The binder covers a surface of strands and loops on an FHA domain-containing protein from Gemmatimonadota, where hydrophobic side chains lie among charged ones. It is a nanobody, and it reaches this surface mainly through CDR2 and CDR3. The structures here are models, so every effect on binding is a prediction, not a measurement.

Target sequence: MCGSVVTSPGAGALDRRLIPDRRADHSLTLVLVSELATELARFERKHAATTIGRTEGDIQFPEDQFLSPLHAKLSWEEGRLEVRDLGSRNGTWVFLEGPYLLTDGDLILIGSQVLRFKRLGYPGPHTVEADATKRMGSMVPSADIASLTQLRTDGSSRDVIQLSPGRDIHVGRERGDWIFPYDPSMSAQHATVRSEDADFVLVDDHSRNGVAIAARGAMPLQHGSRIMVGDKLLRVELPAAAPIPA

Starting nanobody: QVQLVESGGGLVQTGDSLRLSCAASGRTEEIKYMGWFRQAPGKERELVAAIIVRVNLPYYADFAKGRFTISRDNAKNMLYLRMSSLKPEDTAVYYCAATSWGPNIFRAEYYKYWGQGTQVTVSS

This is the structural model for those sequences.
């Protein structure tokens, strides 16, 4: 069994009955791909964990100025592959293959744009003026309940679009409600933020480069998953999964 | 942490309707996606319908559109599949599944929790 670990009883070792006696095949191949999806390199792993970084880790890309020294970790947890960001400067991005329910604080990658999803809280009561006079202003509350913010490299806001119940927002380079015409990485019609009651669902509109979410904690990966670290796009390849239990 | 138990399967005739139920228990607050999958003898497990739990937003496989309805009762942590106009080719074991994350909610591999399955048999 190539790459398998065979455990034996040992003096002073943990009680083996408490450690799962599974022949976990930690086989993992990470394929570095170009923007045209051509294979540039291949990294085969048979370890419980794999780290990626510019100058540290099991896989290193020393020329990648956007990759942190120790950037991300892929590890096997109960037979499932997960990725975790290790506090990197630029994040670890997992590409979507289906609809995704947005959660407050999510960071989204569309083309080269980093967008933050934020829920807007209900505004509190207005501050009472010293003479008890109420301020005149807009009497009807805004229907907006969330926003997407285009982030600069320092994390500050550049542009913002408001999200309201009942209104879908289309994002693209040429078409939609939020247009980024100078972004060559963005498809003409790239993604939709679909309104669902008080919530929002992100959908990739069959874009060329996909839509990604920044990893917050451990995120599961499967065969065919794509992740981006620094400027490296990696495709996960796993051996065929064991049959799903009946 | 999550347990799923299906019920409601059985033997029915072509054209009949049947409702499957799935009771979720345990740490259900982490579940974001649920689905029904089916597996006929000699075939691979395939999606029937998936739902984004929080917003009750359903997605259907092509063979299910117009005949099957997935729905959820948030208060009871129950998932349902109403199947109508049943055909012999709908004969399969039907599985309830759930997960907290998945870049593709249409693929069984992304579902962490599974029920034991319930048999549906449609006779001609």
């Amino acid at each position: 069994m190539c790459g398998s670990v065979v455990t034996s009883p040992g003096a002073g070792a943990l009680d083996r009955r408490l450690i799962p006696d599974r022949r976990a095949d930690h086989s993992l191949t990470l394929v570095l791909v170009s923007e045209l999806a051509t294979e540039l390199a291949r990294f085969e792993r048979k370890h419980a964990a794999t780290t990626i970084g510019r100058t540290e880790g099991d896989i290193q890309f020393p020329e990648d100025q956007f990759l942190s020294p120790l950037h991300a970790k892929l590890s096997w947890e109960e037979g499932r592959l997960e990725v975790r960001d290790l506090g990197s400067r630029n994040g670890t991005w997992v590409f979507l293959e289906g609809p995704y329910l947005l959660t407050d604080g999510d960071l989204i990658l569309i083309g080269s744009q980093v967008l933050r999803f934020k829920r807007l809280g209900y505004p509190g009561p207005h501050t009472v003026e010293a003479d008890a006079t109420k301020r005149m202003g807009s009497m009807v509350p805004s229907a907006d309940i969330a926003s997407l913010t285009q982030l600069r490299t320092d994390g500050s806001s550049r542009d913002v679009i408001q999200l309201s119940p009942g209104r879908d927002i289309h994002v693209g380079r040429e078409r939609g409600d939020w247009i980024f015409p100078y972004d060559p990485s963005m498809s003409a019609q790239h993604a939709t933020v679909r309104s669902e009651d008080a919530d929002f669902v992100l959908v990739d509109d069959h874009s060329r480069n996909g839509v990604a979410i920044a990893a917050r904690g451990a995120m599961p990966l499967q065969h065919g998953s794509r992740i981006m670290v620094g400027d490296k796009l990696l495709r996960v390849e796993l051996p065929a999964a064991a049959p799903i239990p009946a | 942490q999550v347990q799923l138990v299906e019920s409601g399967g059985g033997l029915v005739q072509t054209g009949d309707s049947l409702r499957l139920s799935c009771a979720a228990s345990g740490r259900t607050e982490e579940i974001k996606y649920m689905g029904w999958f089916r597996q006929a003898p000699g075939k691979e497990r395939e999606l029937v319908a998936a739902i984004i739990v929080r917003v009750n937003l359903p997605y259907y496989a092509d063979f299910a559109k117009g005949r099957f309805t997935i729905s959820r009762d948030n208060a009871k942590n129950m998932l349902y599949l109403r199947m109508s106009s049943l055909k012999p080719e709908d004969t399969a074991v039907y599985y309830c599944a759930a997960t907290s994350w998945g870049p593709n909610i249409f693929r069984a591999e992304y579902y962490k929790y599974w029920g034991q399955g319930t048999q549906v048999t449609v006779s001609s």

Numbering is sequential along each chain, with no antibody scheme. Each design is compared with the incumbent, the best so far.

In CDR3, E109 rests against the target's Q222, and its backbone hydrogen-bonds to R80 and Q222. Does E109N impair binding? Yes, binding is predicted to suffer. Asparagine keeps the bond to R80 but loses both contacts with Q222, perhaps because it is too short.

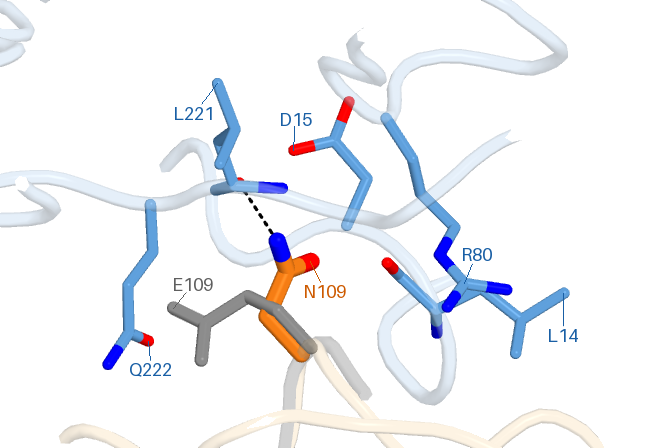
E109N near target R80 and Q222, with the old binder laid onto the new pose (old side chain gray, new orange, target residues blue). The close-ups each come from a single predicted structure, whose polar contacts are dashed; the text goes by what most predictions agree on, which may be fewer bonds.

Y33 in CDR1 hydrogen-bonds to the backbone of target L101, while in CDR3, P103 makes backbone bonds with E97 and G98, and F106 lies against P99. Do Y33A, P103A and F106L together improve complementarity? No, modelled binding worsens. No reliable pose emerges, so the loss cannot be traced to any one substitution.

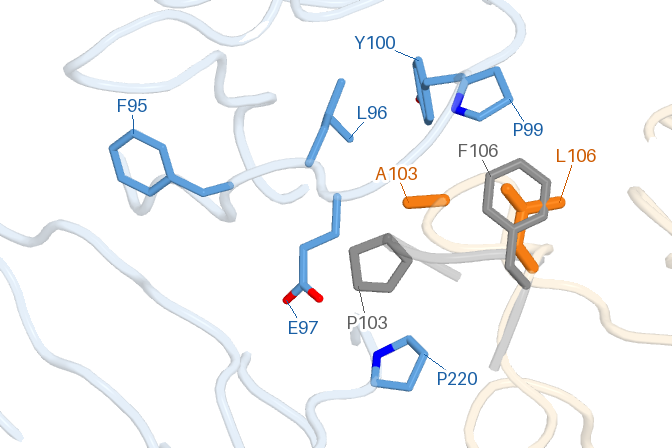
P103A and F106L near target E97, P99 and Y100, with the variant laid onto the earlier design's pose.

Beside P103 and its backbone bonds, G102 has no lasting contact with the target. Is the G102R, P103I variant a weaker or stronger partner? Stronger, the prediction suggests, and it becomes the incumbent. The pose shifts. R102 hydrogen-bonds to the target's Y100, L101 and T103 and forms a salt bridge with D106, though it also nears the positive R216. I103 keeps the backbone bond to E97 and nestles against V94, L96, I213 and M219. Charge pairing and hydrophobic burial may both help, but their shares cannot be separated.

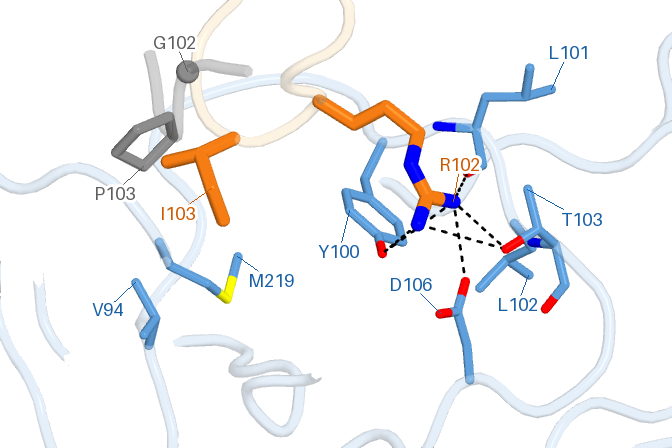
G102R and P103I among target V94, Y100, T103, D106 and M219.

Further along CDR3, I105 touches target P99, Y110 contacts P220 and Q222 and hydrogen-bonds to E97 and S225, and K112 has no stable partner. Do I105P, Y110F and K112D impair binding? No, predicted binding improves greatly, and all three are carried forward. P105 sits against G98 and P99, and may stiffen the loop. F110 gives up the hydrogen bonds and lies along P220, L221 and Q222. D112 forms salt bridges with R22 and R80, which plausibly suit an acid better than a lysine. The gain belongs to the set as a whole.

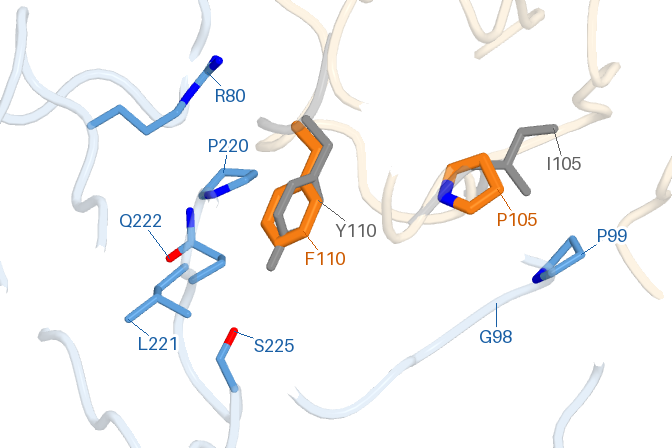
I105P and Y110F with target G98, P99, P220, L221 and Q222.

In CDR2, V55 leans on the target's E196 and D199. Does V55T improve the fit? No, computed binding is much worse. Threonine touches the same two residues, while the binder's I52 loses contact with P99. These small changes hardly explain so large a drop, though burying a hydroxyl in place of a methyl may be costly.

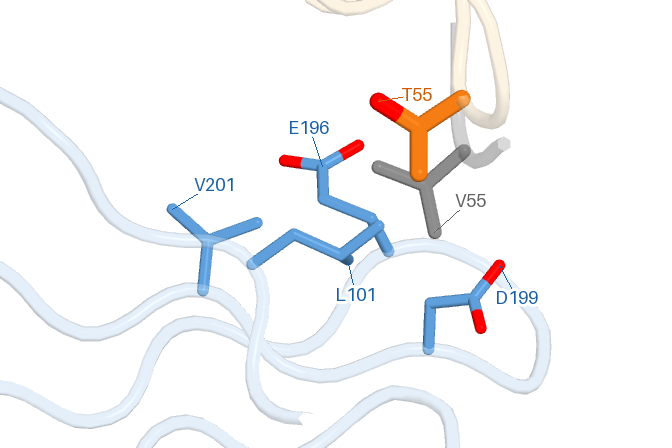
V55T beside target E196 and D199.

The binder's I52 touches P99 and V201, and L57 touches R194, E196 and V201. In CDR3, R107 forms a salt bridge with E97, contacts Q222 and hydrogen-bonds to the backbone of H223. Is the I52F, L57T, R107N variant a weaker or stronger partner? Much weaker, by prediction. The model finds no dependable pose, leaving the cause unresolved.

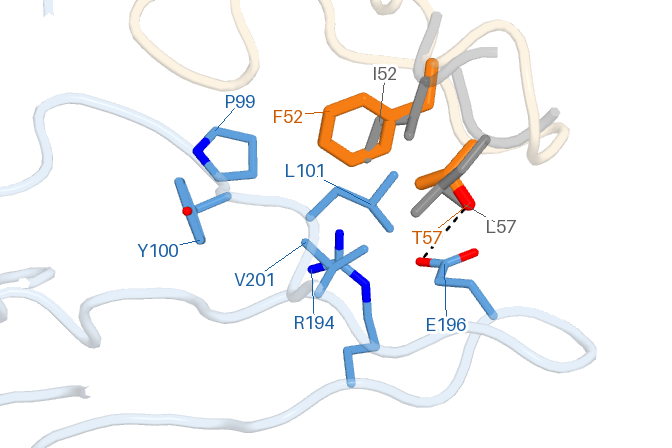
I52F and L57T with target P99, R194, E196 and V201.

The binder's D112 pairs with the target's R22 and R80. Does D112R impair binding? Yes, the predicted loss is large. Arginine trades both salt bridges for one with E78, the pose shifts, and I103 leaves V94 and L96. A positive charge facing two arginines probably pushes the loop out of place.

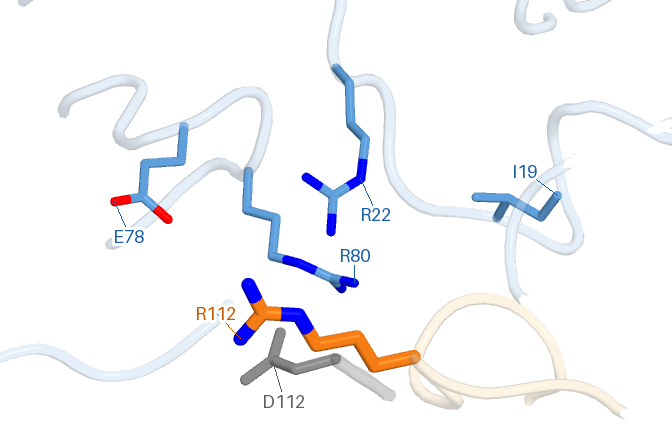
D112R near target R22, E78 and R80.

Glutamate at that position would offer R22 and R80 the same charge on a longer side chain. Does D112E improve complementarity? No, binding is expected to worsen. E112 only grazes R80, and both salt bridges are gone. Reach and geometry seem to matter here as well as charge.

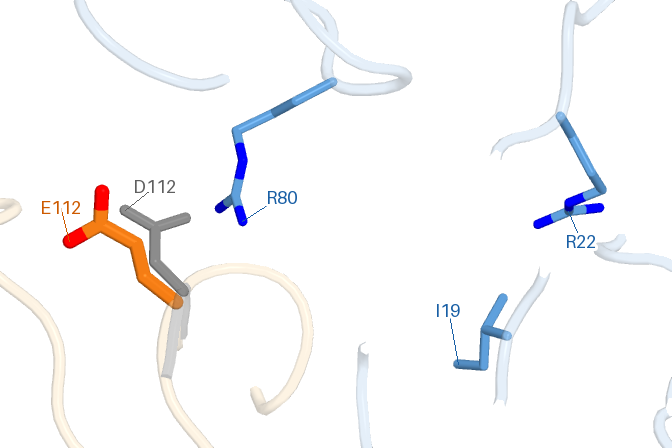
D112E near target R22 and R80.

In the incumbent, F106 covers the target's G98 and P99. With F106L alone, is the nanobody a weaker or stronger partner? Stronger, in the model, and this design takes over as incumbent. Leucine keeps both contacts. Nearby, R107 settles against E97 instead of Q222 and E109 regains its backbone bond to Q222, although Y33 loses a bond to the backbone of P99. The smaller side chain may let its neighbours sit more comfortably.

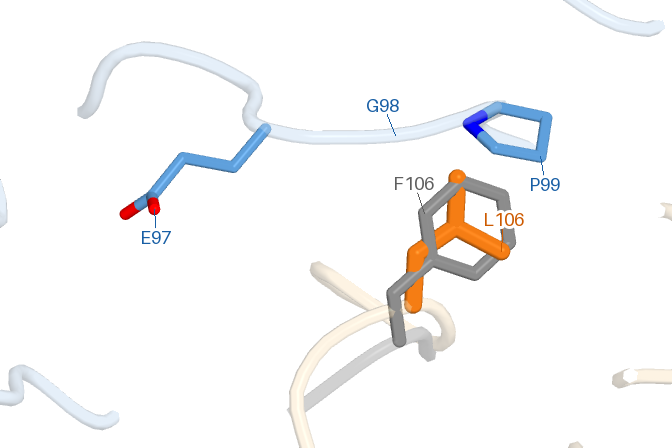
F106L against target E97, G98 and P99.

R107 now holds E97 and the backbone of H223, while I52 and L57 share target V201. Do I52F, L57T and R107L impair binding? Yes, severely, according to the prediction. L107 still touches E97 but can make neither the salt bridge nor the hydrogen bond. F52 adds a contact with L101, and T57 hydrogen-bonds to E196 but leaves R194 and V201. The binder's R54 and V55 also lose packing, so the damage may be spread over both loops.

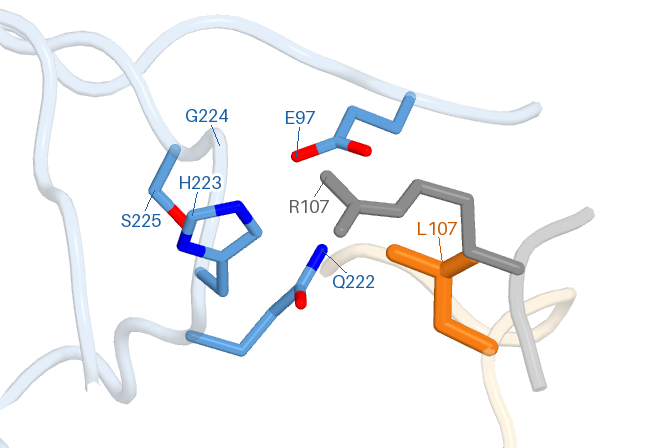
R107L near target E97, Q222 and H223.

The binder's L106 lies over G98 and P99. Does L106M improve the fit? No, modelled binding declines. The pose shifts, and methionine touches E97 and G98 but not P99. Leucine and phenylalanine both reach that proline, so a flexible, unbranched chain may cover it less well.

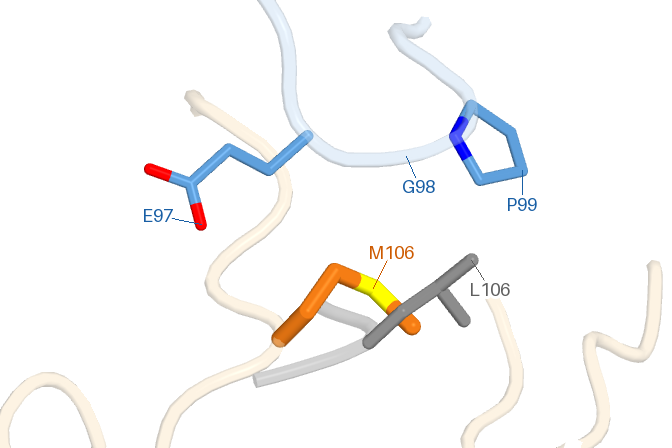
L106M with target E97, G98 and P99.

V55 and L57 together span the target's R194, E196, D199 and V201, and R107 pairs with E97. Is the V55T, L57T, R107L variant a weaker or stronger partner? Far weaker, it is predicted, and no trustworthy pose is found. V55T fares badly even alone, so this says little about the other two substitutions.

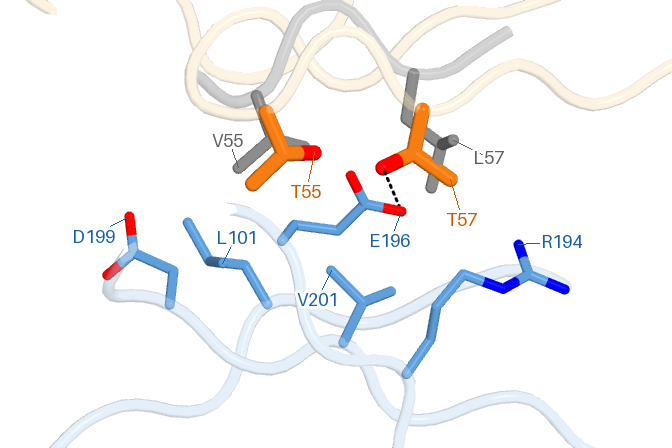
V55T and L57T near target R194, E196, D199 and V201.

Within CDR2, I52 touches P99 and V201, V55 touches E196 and D199, and N56 makes no consistent contact. Do I52F, V55T and N56T impair binding? Yes, computed binding falls sharply. F52 exchanges P99 for L101, T55 loses E196, and T56 still finds no partner. The binder's R54 stops packing against L101 and D199. The ring may crowd the loop, but V55T could account for the loss by itself.

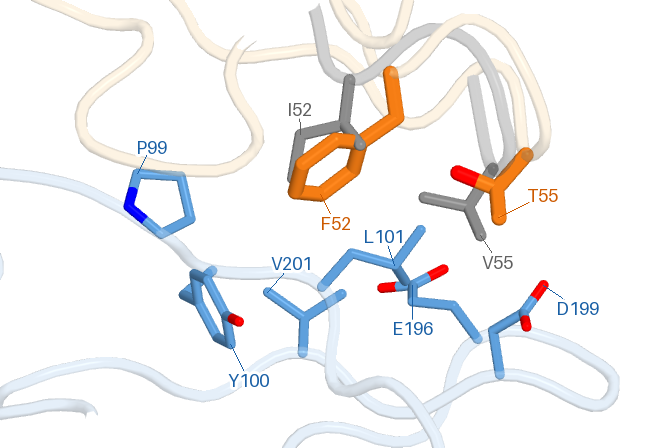
I52F and V55T with target P99, L101, E196 and D199.

I52 and L57 both meet target V201, with P99 on one side and R194 and E196 on the other. Do I52F and L57T, with R107 retained, improve complementarity? No, predicted binding is far worse. F52 again reaches L101, and T57 again bonds to E196 while giving up R194 and V201. The pair is therefore harmful without any change at 107. Extra bulk at 52 or lost hydrophobic contact at 57 could be responsible, as neither is tested alone.

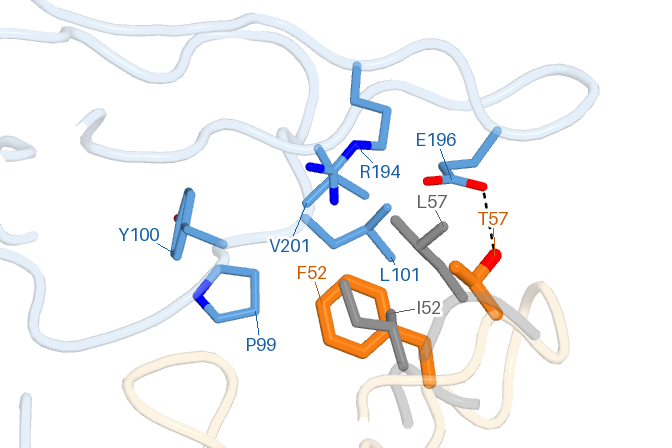
I52F and L57T among target P99, L101, R194, E196 and V201.

The best design overall carries G102R, P103I, I105P, F106L, Y110F and K112D, all in CDR3. It has a confidently modelled interface and is predicted to bind far better than the starting nanobody.

Final nanobody: QVQLVESGGGLVQTGDSLRLSCAASGRTEEIKYMGWFRQAPGKERELVAAIIVRVNLPYYADFAKGRFTISRDNAKNMLYLRMSSLKPEDTAVYYCAATSWRINPLRAEFYDYWGQGTQVTVSS

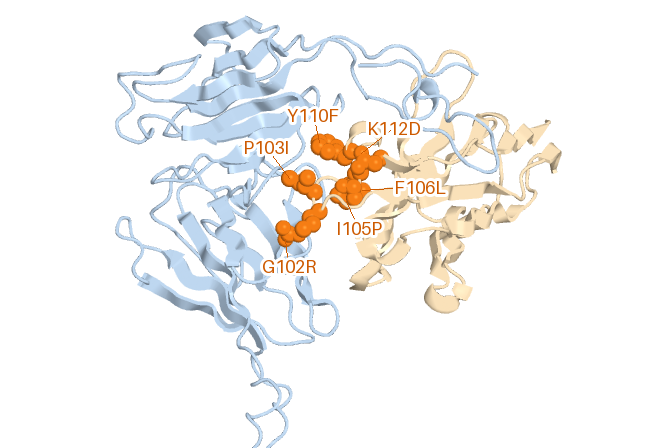
The final complex, with the target pale blue, the binder pale orange and the side chains that differ from the start as orange spheres.

What does this target want from a binder? In CDR3, the predictions favor arginine at 102 facing the target's D106 and a hydrophobic side chain at 103 against V94, L96 and M219. They also favor proline at 105 on P99 and phenylalanine at 110 on P220 and Q222, though all four enter only in combinations. Single substitutions give firmer guidance: leucine over phenylalanine or methionine at 106, glutamate over asparagine at 109, and aspartate at 112 to pair with R80. R107 is worth keeping for its bonds to E97 and H223, although it is never changed alone.

In CDR2, the predictions favor the aliphatic I52, V55 and L57 over the patch around P99, E196, D199 and V201, despite its acidic residues. They argue against threonine at 55, against phenylalanine at 52 combined with threonine at 57, and against a longer or positively charged side chain at 112.